Substitutions in a nanobody directed at a PemK/MazF family toxin

The nanobody covered a patch of strands, loops and helix on a type II toxin-antitoxin system PemK/MazF family toxin, where aliphatic side chains lay among charged ones.

Target sequence: MLRKTKRKIVLAPFPFDDLSSDKIRPALRLTRIIGTHRQTVLAYITSKVPPSPLTSDLILDSSHPDFALTGLKITSTLRIHLLYTIANDHILRELGELPPAFDAEVDERLRSLFELAS

Starting nanobody sequence: EVQLVESGGGLVQPGGSLRLSCAASGVTSSDTIMGWFRQAPGKGREFVATHDTFYGKTRTNYADSVKGRFTISRDNAGNSVYLQMNSLRAEDTAVYYCLFVYEAGPNSNEYDGYWGQGTQVTVSS

This is the structural model for those sequences.
């Protein structure tokens, strides 16, 4: 099944411990714009590489030949279990896109996270 | 330390105009985003407009509800952002917050965002 929505890497507020955002982080946009409130679901990206990555982590290695497509500057971790919904117009900047080489890895991690049938 | 000083809010009749200002100090980066969000009582914070200077290119972005009525601009020094609000409507009533975003360190994926204290805009007959 072909996906219609291209997965973009964006810069957006990340809601942390209070009612207002106090951190701005890269994220992977996973969905099309949804509903009258024009929302989208993002997955968090951090510049930290955990020493023991979770099965839901995906390392975006800066040595990968297609890394430049991401618009990220250094090796980063896509944390697929850290999902959040945001109004699409709260996205501050479009940095790049997920390289096609990573599409299947993202799909598999999402499927595993939600315990969906292959 | 980054400091933001907002001004220009007030009471205005429908159809009127206001100009909001936000001055940033303590910043040395030229790769910055400045913008405006607003919050009406009982609602979440809503995007209004951004002015993004990225690698010598300028991009502006507006919420659909304000396109054609509001104009975001920046001074030549790049440390102040303005929101010219024309044809104001009752639904524009809100506290308007300045947002300033810059890259936290050279060649990093991390950005710091700072919010102003807010300035009240009230559109009432």
């Amino acid at each position: 099944m072909l996906r219609k929505t291209k997965r973009k890497i964006v810069l957006a507020p990340f809601p942390f411990d209070d009612l207002s955002s106090d951190k701005i982080r890269p994220a992977l946009r996973l969905t099309r714009i949804i509903g009258t409130h024009r929302q989208t679901v993002l997955a968090y990206i951090t510049s930290k590489v955990p020493p023991s990555p979770l099965t839901s982590d995906l390392i975006l290695d800066s040595s990968h030949p297609d890394f430049a497509l991401t618009g990220l500057k250094i090796t980063s971790t896509l944390r697929i279990h850290l999902l959040y919904t945001i109004a699409n117009d709260h996205i501050l900047r479009e940095l790049g896109e997920l390289p096609p080489a990573f599409d299947a890895e993202v799909d598999e991690r999402l499927r595993s996270l939600f315990e969906l049938a292959s | 330390e980054v400091q933001l000083v907002e001004s220009g809010g007030g009471l205005v009749q429908p159809g009127g105009s206001l100009r909001l200002s936000c001055a940033a100090s303590g910043v040395t980066s030229s790769d910055t985003i400045m913008g405006w969000f607003r919050q009406a009582p009982g609602k979440g914070r809503e995007f209004v407009a951004t002015h993004d200077t990225f690698y010598g290119k300028t991009r502006t972005n507006y919420a659909d509800s304000v396109k054609g009525r509001f104009t975001i601009s920046r001074d030549n020094a790049g440390n102040s952002v303005y929101l010219q609000m024309n044809s104001l409507r009752a639904e524009d009533t809100a506290v308007y917050y300045c947002l300033f975003v810059y890259e936290a360190g050279p060649n990093s994926n991390e950005y710091d965002g700072y919010w102003g204290q807010g300035t009240q805009v009230t559109v009432s007959s």

Residues were numbered sequentially along each chain, not by an antibody scheme. At the start, CDR1 and CDR2 gathered around target Arg93, and framework residues met target Ser21, Asp89 and His90. CDR3 reached across target Leu92, Leu11 and Ile24 to the loop bearing Lys73. All structures and binding changes came from computational prediction, and none was measured. Each round was built on and compared with the best design so far, the incumbent.

1. Introduced into CDR1, Ile33Phe lowered the predicted affinity. Isoleucine had rested against target Leu92 and Arg93, whereas phenylalanine kept only Leu92. Binder Asp31 also lost its salt bridge to target Arg93, and binder Phe37 left target His90. The ring may have fitted poorly among its neighbours in this design, and it was not kept.

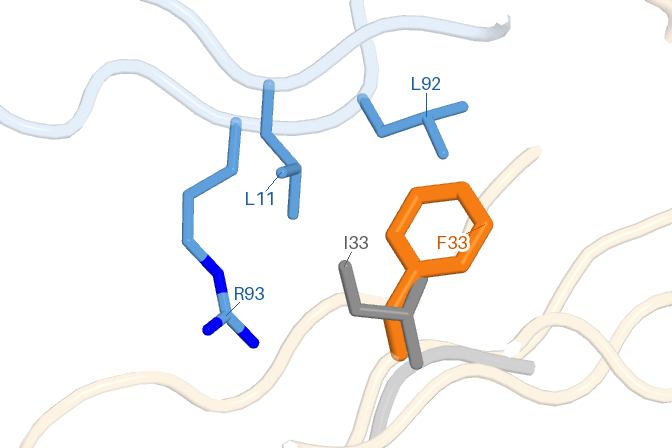
Ile33Phe is shown near target Leu11, Leu92 and Arg93, with the old side chain gray, the new one orange and target residues blue. Only one of the repeated predictions is pictured each time, with dashes for its possible hydrogen bonds; the text goes by what most predictions agree on, which may be fewer bonds.

2. With Thr50Leu in CDR2, the nanobody was predicted to bind better. Threonine had only grazed target Leu92, while leucine packed against it, probably covering that nonpolar side chain better than a short, polar residue could. Binder Ile33 gave up its own contact with Leu92, and binder Asn109 settled against target Lys73. This variant became the incumbent.

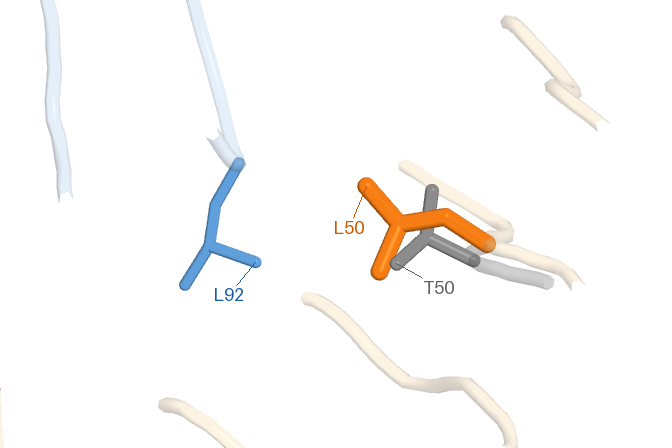
Thr50Leu is shown with target Leu92.

3. For the variant combining Leu99Tyr and Tyr111Lys in CDR3, the result was a large loss in predicted binding. Leu99 had contacted target Leu92, while Tyr111 had covered target Leu11 and Ile24 and hydrogen-bonded to Ile24, Arg25 and Arg93. The variant could not be placed reliably on the target and was dropped. Crowding at position 99 or a charge on nonpolar surface at 111 could have been responsible.

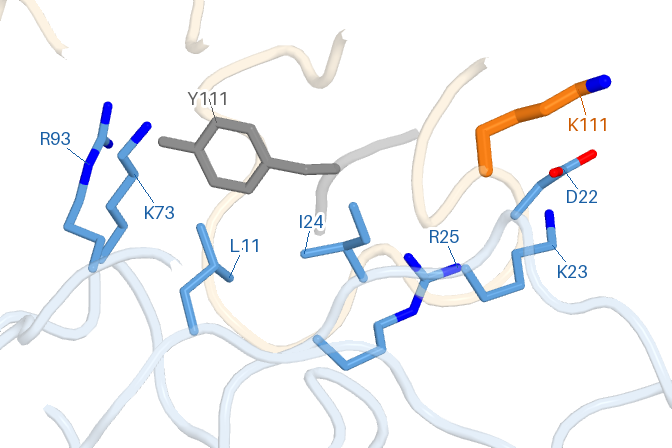
Tyr111Lys is laid onto the earlier design's pose, near target Leu11, Ile24, Arg25 and Arg93.

4. Upon Gly113Val in CDR3, the complex was predicted to form less readily. Glycine's backbone hydrogen bond with target Asp22 gave way to valine packing against Asp22 and Ile24. Contacts shifted widely: binder Val101 left target Ile24, and binder Phe37 moved from target His90 to Leu19. Despite new contacts, the branched side chain appeared to disturb the fit, and glycine was retained.

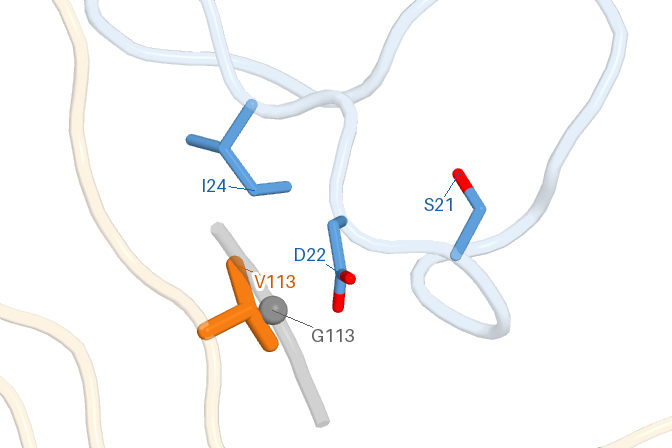
Gly113Val is shown with target Ser21, Asp22 and Ile24.

5. Placed in CDR1, Ile33Leu left the predicted affinity about the same. The side chain exchanged contact with target Arg93 for contact with Leu92, apparently an even trade between isomers. The incumbent stood.

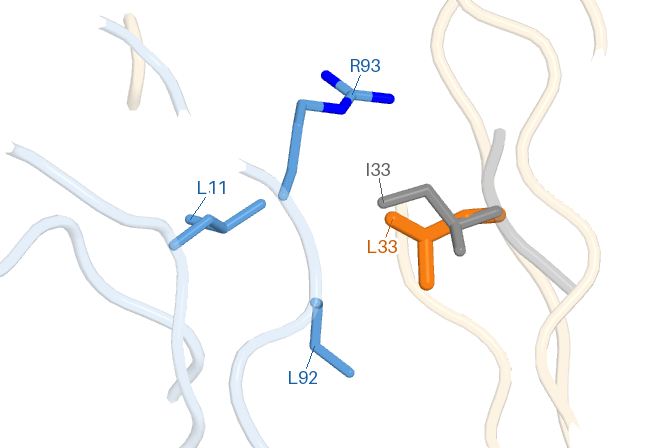
Ile33Leu is shown with target Leu11, Leu92 and Arg93.

6. Carrying Phe54Leu in CDR2 and Glu110Val in CDR3, the nanobody was expected to bind about as well as the incumbent. Leucine still lay against target Arg93. Valine lost glutamate's salt bridge to target Arg25 and its hydrogen bonds to Ser47. These polar contacts may have added little, unless one substitution offset the other. Neither was kept.

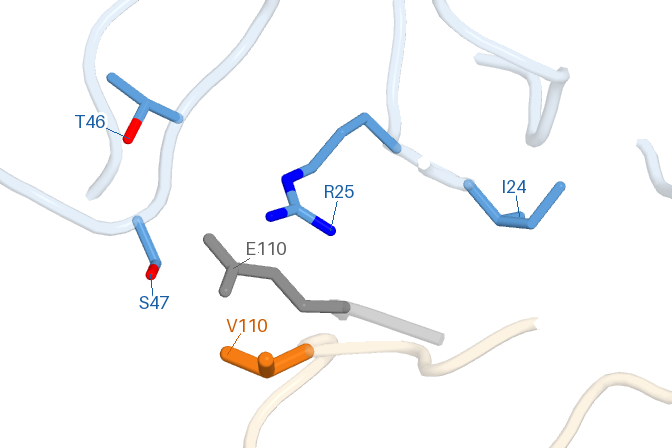
Glu110Val is shown with target Arg25 and Ser47.

7. Predicted binding of the CDR3 variant Glu103Asp was on a par with the incumbent, which remained. The shorter acid preserved the salt bridge to target Lys73. The backbone of binder Gly105 gained a hydrogen bond to that lysine, while binder Glu110 and Tyr111 lost some hydrogen bonding, so the changes may have cancelled.

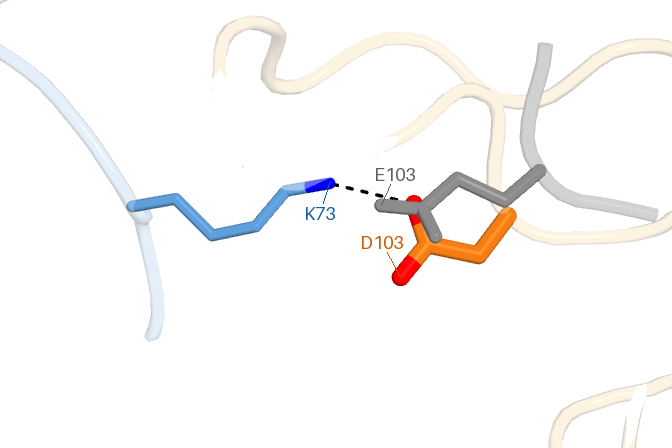
Glu103Asp is shown with target Lys73.

8. After Glu110Asp, the modelled complex formed about as readily. Aspartate kept the packing and salt bridge with target Arg25 but no longer hydrogen-bonded to Ser47. As in round 6, the serine contacts seemed dispensable, perhaps because water could replace them. The incumbent was unchanged.

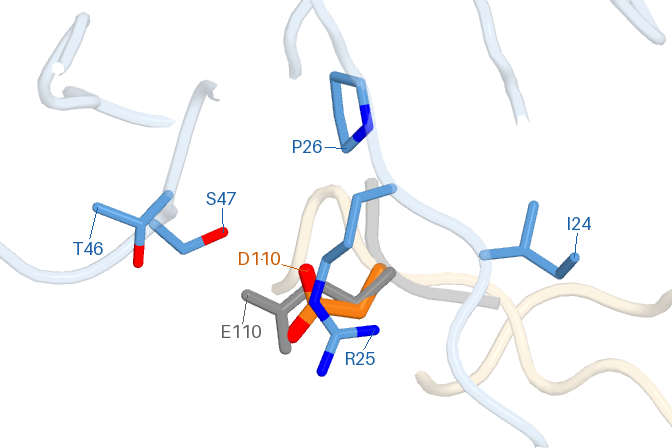
Glu110Asp is shown with target Arg25 and Ser47.

9. Introduced into CDR3, Tyr111Trp roughly conserved the predicted affinity. Tryptophan still covered target Leu11 and Ile24 and extended to Pro26 and Leu95, but lost hydrogen bonds to Arg93 and the Ile24 backbone. Wider nonpolar coverage plausibly balanced those losses. Tyrosine was retained.

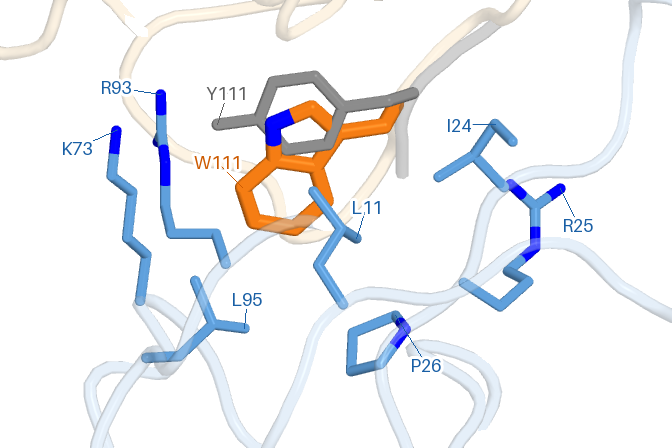
Tyr111Trp is shown with target Leu11, Ile24, Pro26 and Leu95.

10. With Asp112Lys in CDR3, the nanobody was predicted to bind much as before. Aspartate had only skimmed target Asp22 through Arg25, and lysine merely brushed Asp22. Tolerance of the reversal suggested that charge mattered little here, and the incumbent stayed.

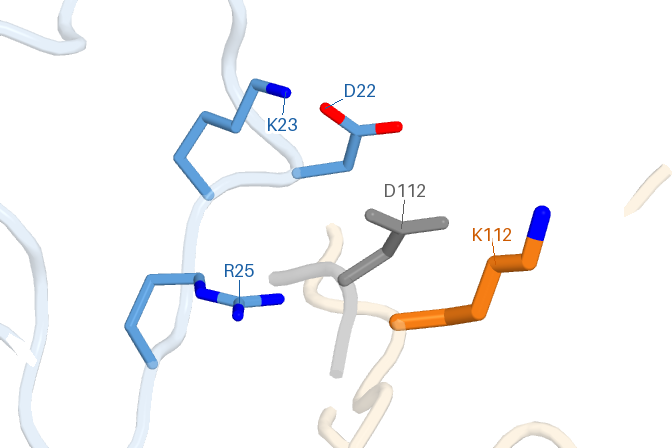
Asp112Lys is shown with target Asp22, Lys23 and Arg25.

11. For the CDR3 variant Asn107Gly, computed binding was about level with the incumbent. Both residues made only marginal contact with target Lys73 and Ile74, so removing the amide probably sacrificed little. The substitution was not carried forward.

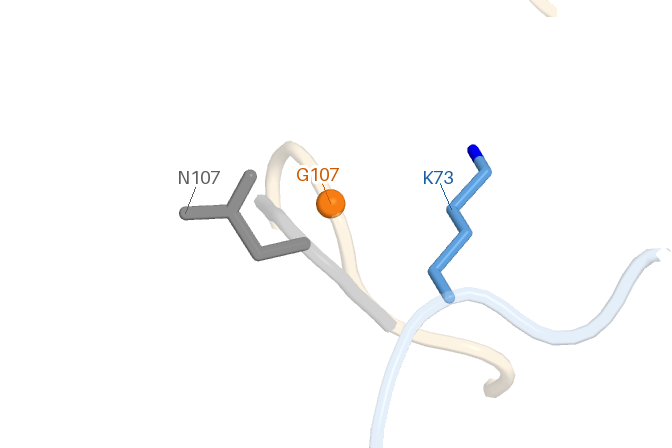
Asn107Gly is shown with target Lys73.

12. Upon Ile33Phe and Phe54His together, the complex was predicted to form more readily. Ile33 had touched only target Arg93, whereas Phe33 spanned Leu11, Leu92 and Arg93. His54 lay against Arg93 as phenylalanine had. The contrast with round 1 suggested that Phe33 depended on its surroundings, which now included binder Leu50 and the smaller His54, although neither substitution could be credited alone. Both entered the incumbent.

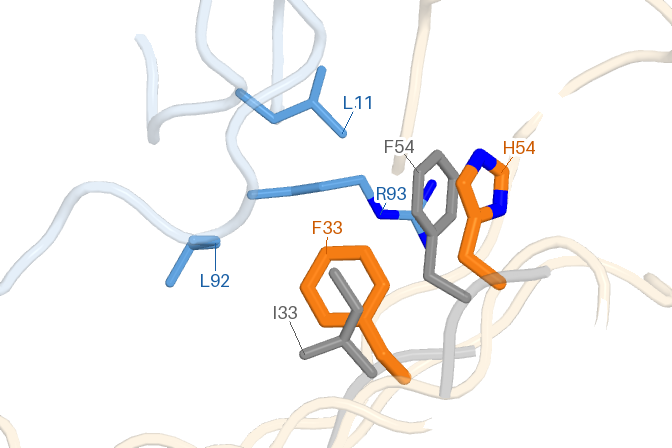
Ile33Phe and Phe54His are shown with target Leu11, Leu92 and Arg93.

13. Made in CDR2, Asp52Ser reduced the predicted affinity. Aspartate had formed a salt bridge with target Arg93, which the short, neutral serine scarcely reached. No other contact changed, making the lost charge pair the likely cause. Aspartate was retained.

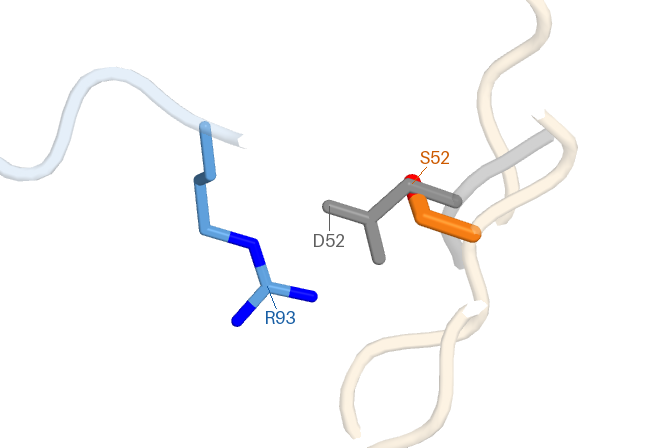
Asp52Ser is shown with target Arg93.

14. With Asp112Pro in place, the nanobody was expected to bind better. Aspartate had lightly touched target Asp22 through Arg25, and proline made no consistent contact, so local contacts did not explain the gain. Proline may have restrained CDR3 in a favorable shape. Elsewhere, binder Phe37 reached target Pro13 and binder Phe47 engaged target His90, while binder Asp31 and Glu103 lost their salt bridges to target Arg93 and Lys73, respectively. The variant became the incumbent.

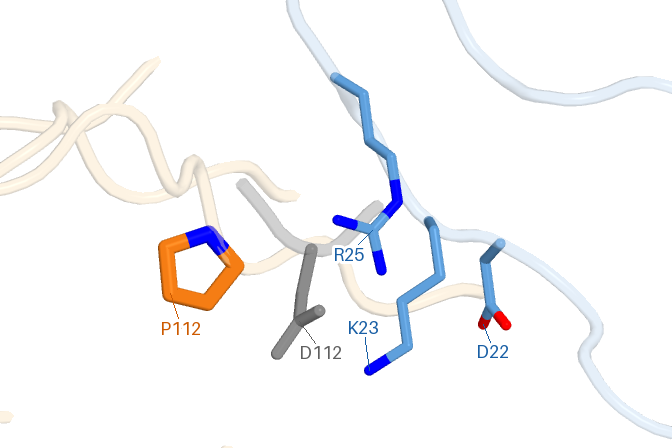
Asp112Pro is shown with target Asp22, Lys23 and Arg25.

15. For the Glu103Asn variant, the result was a gain in predicted binding. Glu103 had by then paired with target Arg93, and asparagine replaced that salt bridge with a hydrogen bond. A neutral partner may have suited an arginine already paired with binder Asp52. Binder Arg45, Leu99 and Trp115 also gained contacts with target His90, Leu92 and Ser21, respectively. The substitution was carried forward.

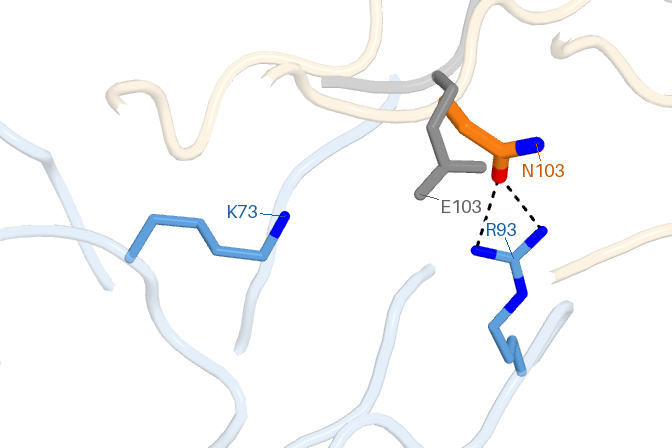
Glu103Asn is shown with target Lys73 and Arg93.

16. After Leu50Thr and His54Tyr in CDR2, the modelled complex formed far less readily. Threonine all but lost leucine's contact with target Leu92, tyrosine stayed against target Arg93, and binder Trp115 no longer lay against target Asp22. Reversing round 2 probably contributed, but the larger ring at position 54 could also have mattered. Neither substitution was kept.

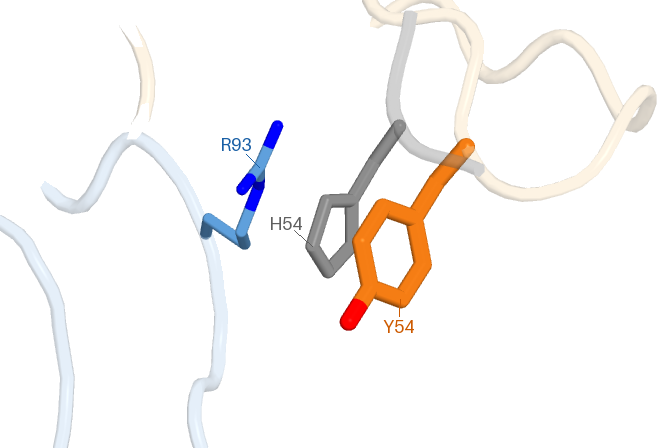
His54Tyr is shown with target Arg93.

The best design emerged from round 15 and carried Ile33Phe, Thr50Leu, Phe54His, Glu103Asn and Asp112Pro. It was predicted to bind far better than the starting nanobody, with a confidently modelled interface.

Final nanobody sequence: EVQLVESGGGLVQPGGSLRLSCAASGVTSSDTFMGWFRQAPGKGREFVALHDTHYGKTRTNYADSVKGRFTISRDNAGNSVYLQMNSLRAEDTAVYYCLFVYNAGPNSNEYPGYWGQGTQVTVSS

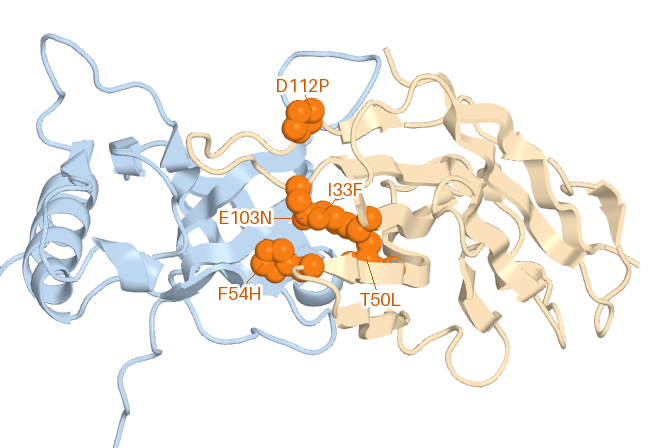
The whole final complex is shown with the target pale blue, the binder pale orange and side chains that differ from the start as orange spheres.

Overall, the predictions favored nonpolar cover over target Leu11, Ile24 and Leu92. Binder Leu50 was preferred to threonine, alongside Phe37, Leu99, Val101 and an aromatic residue at 111, where tyrosine and tryptophan served alike. Phe33 was favored when introduced with His54 in the presence of Leu50, but not alone in the starting design. Around target Arg93, the preferred binder arrangement was an acid at 52 and, in the Pro112 design, a neutral amide at 103.

Within CDR3, the predictions favored proline at 112 and glycine at 113, probably for reasons of backbone shape, while positions 107 and 110 tolerated the substitutions tried. They argued against removing the charge at 52, placing valine at 113, and combining either Leu99Tyr with Tyr111Lys or Leu50Thr with His54Tyr.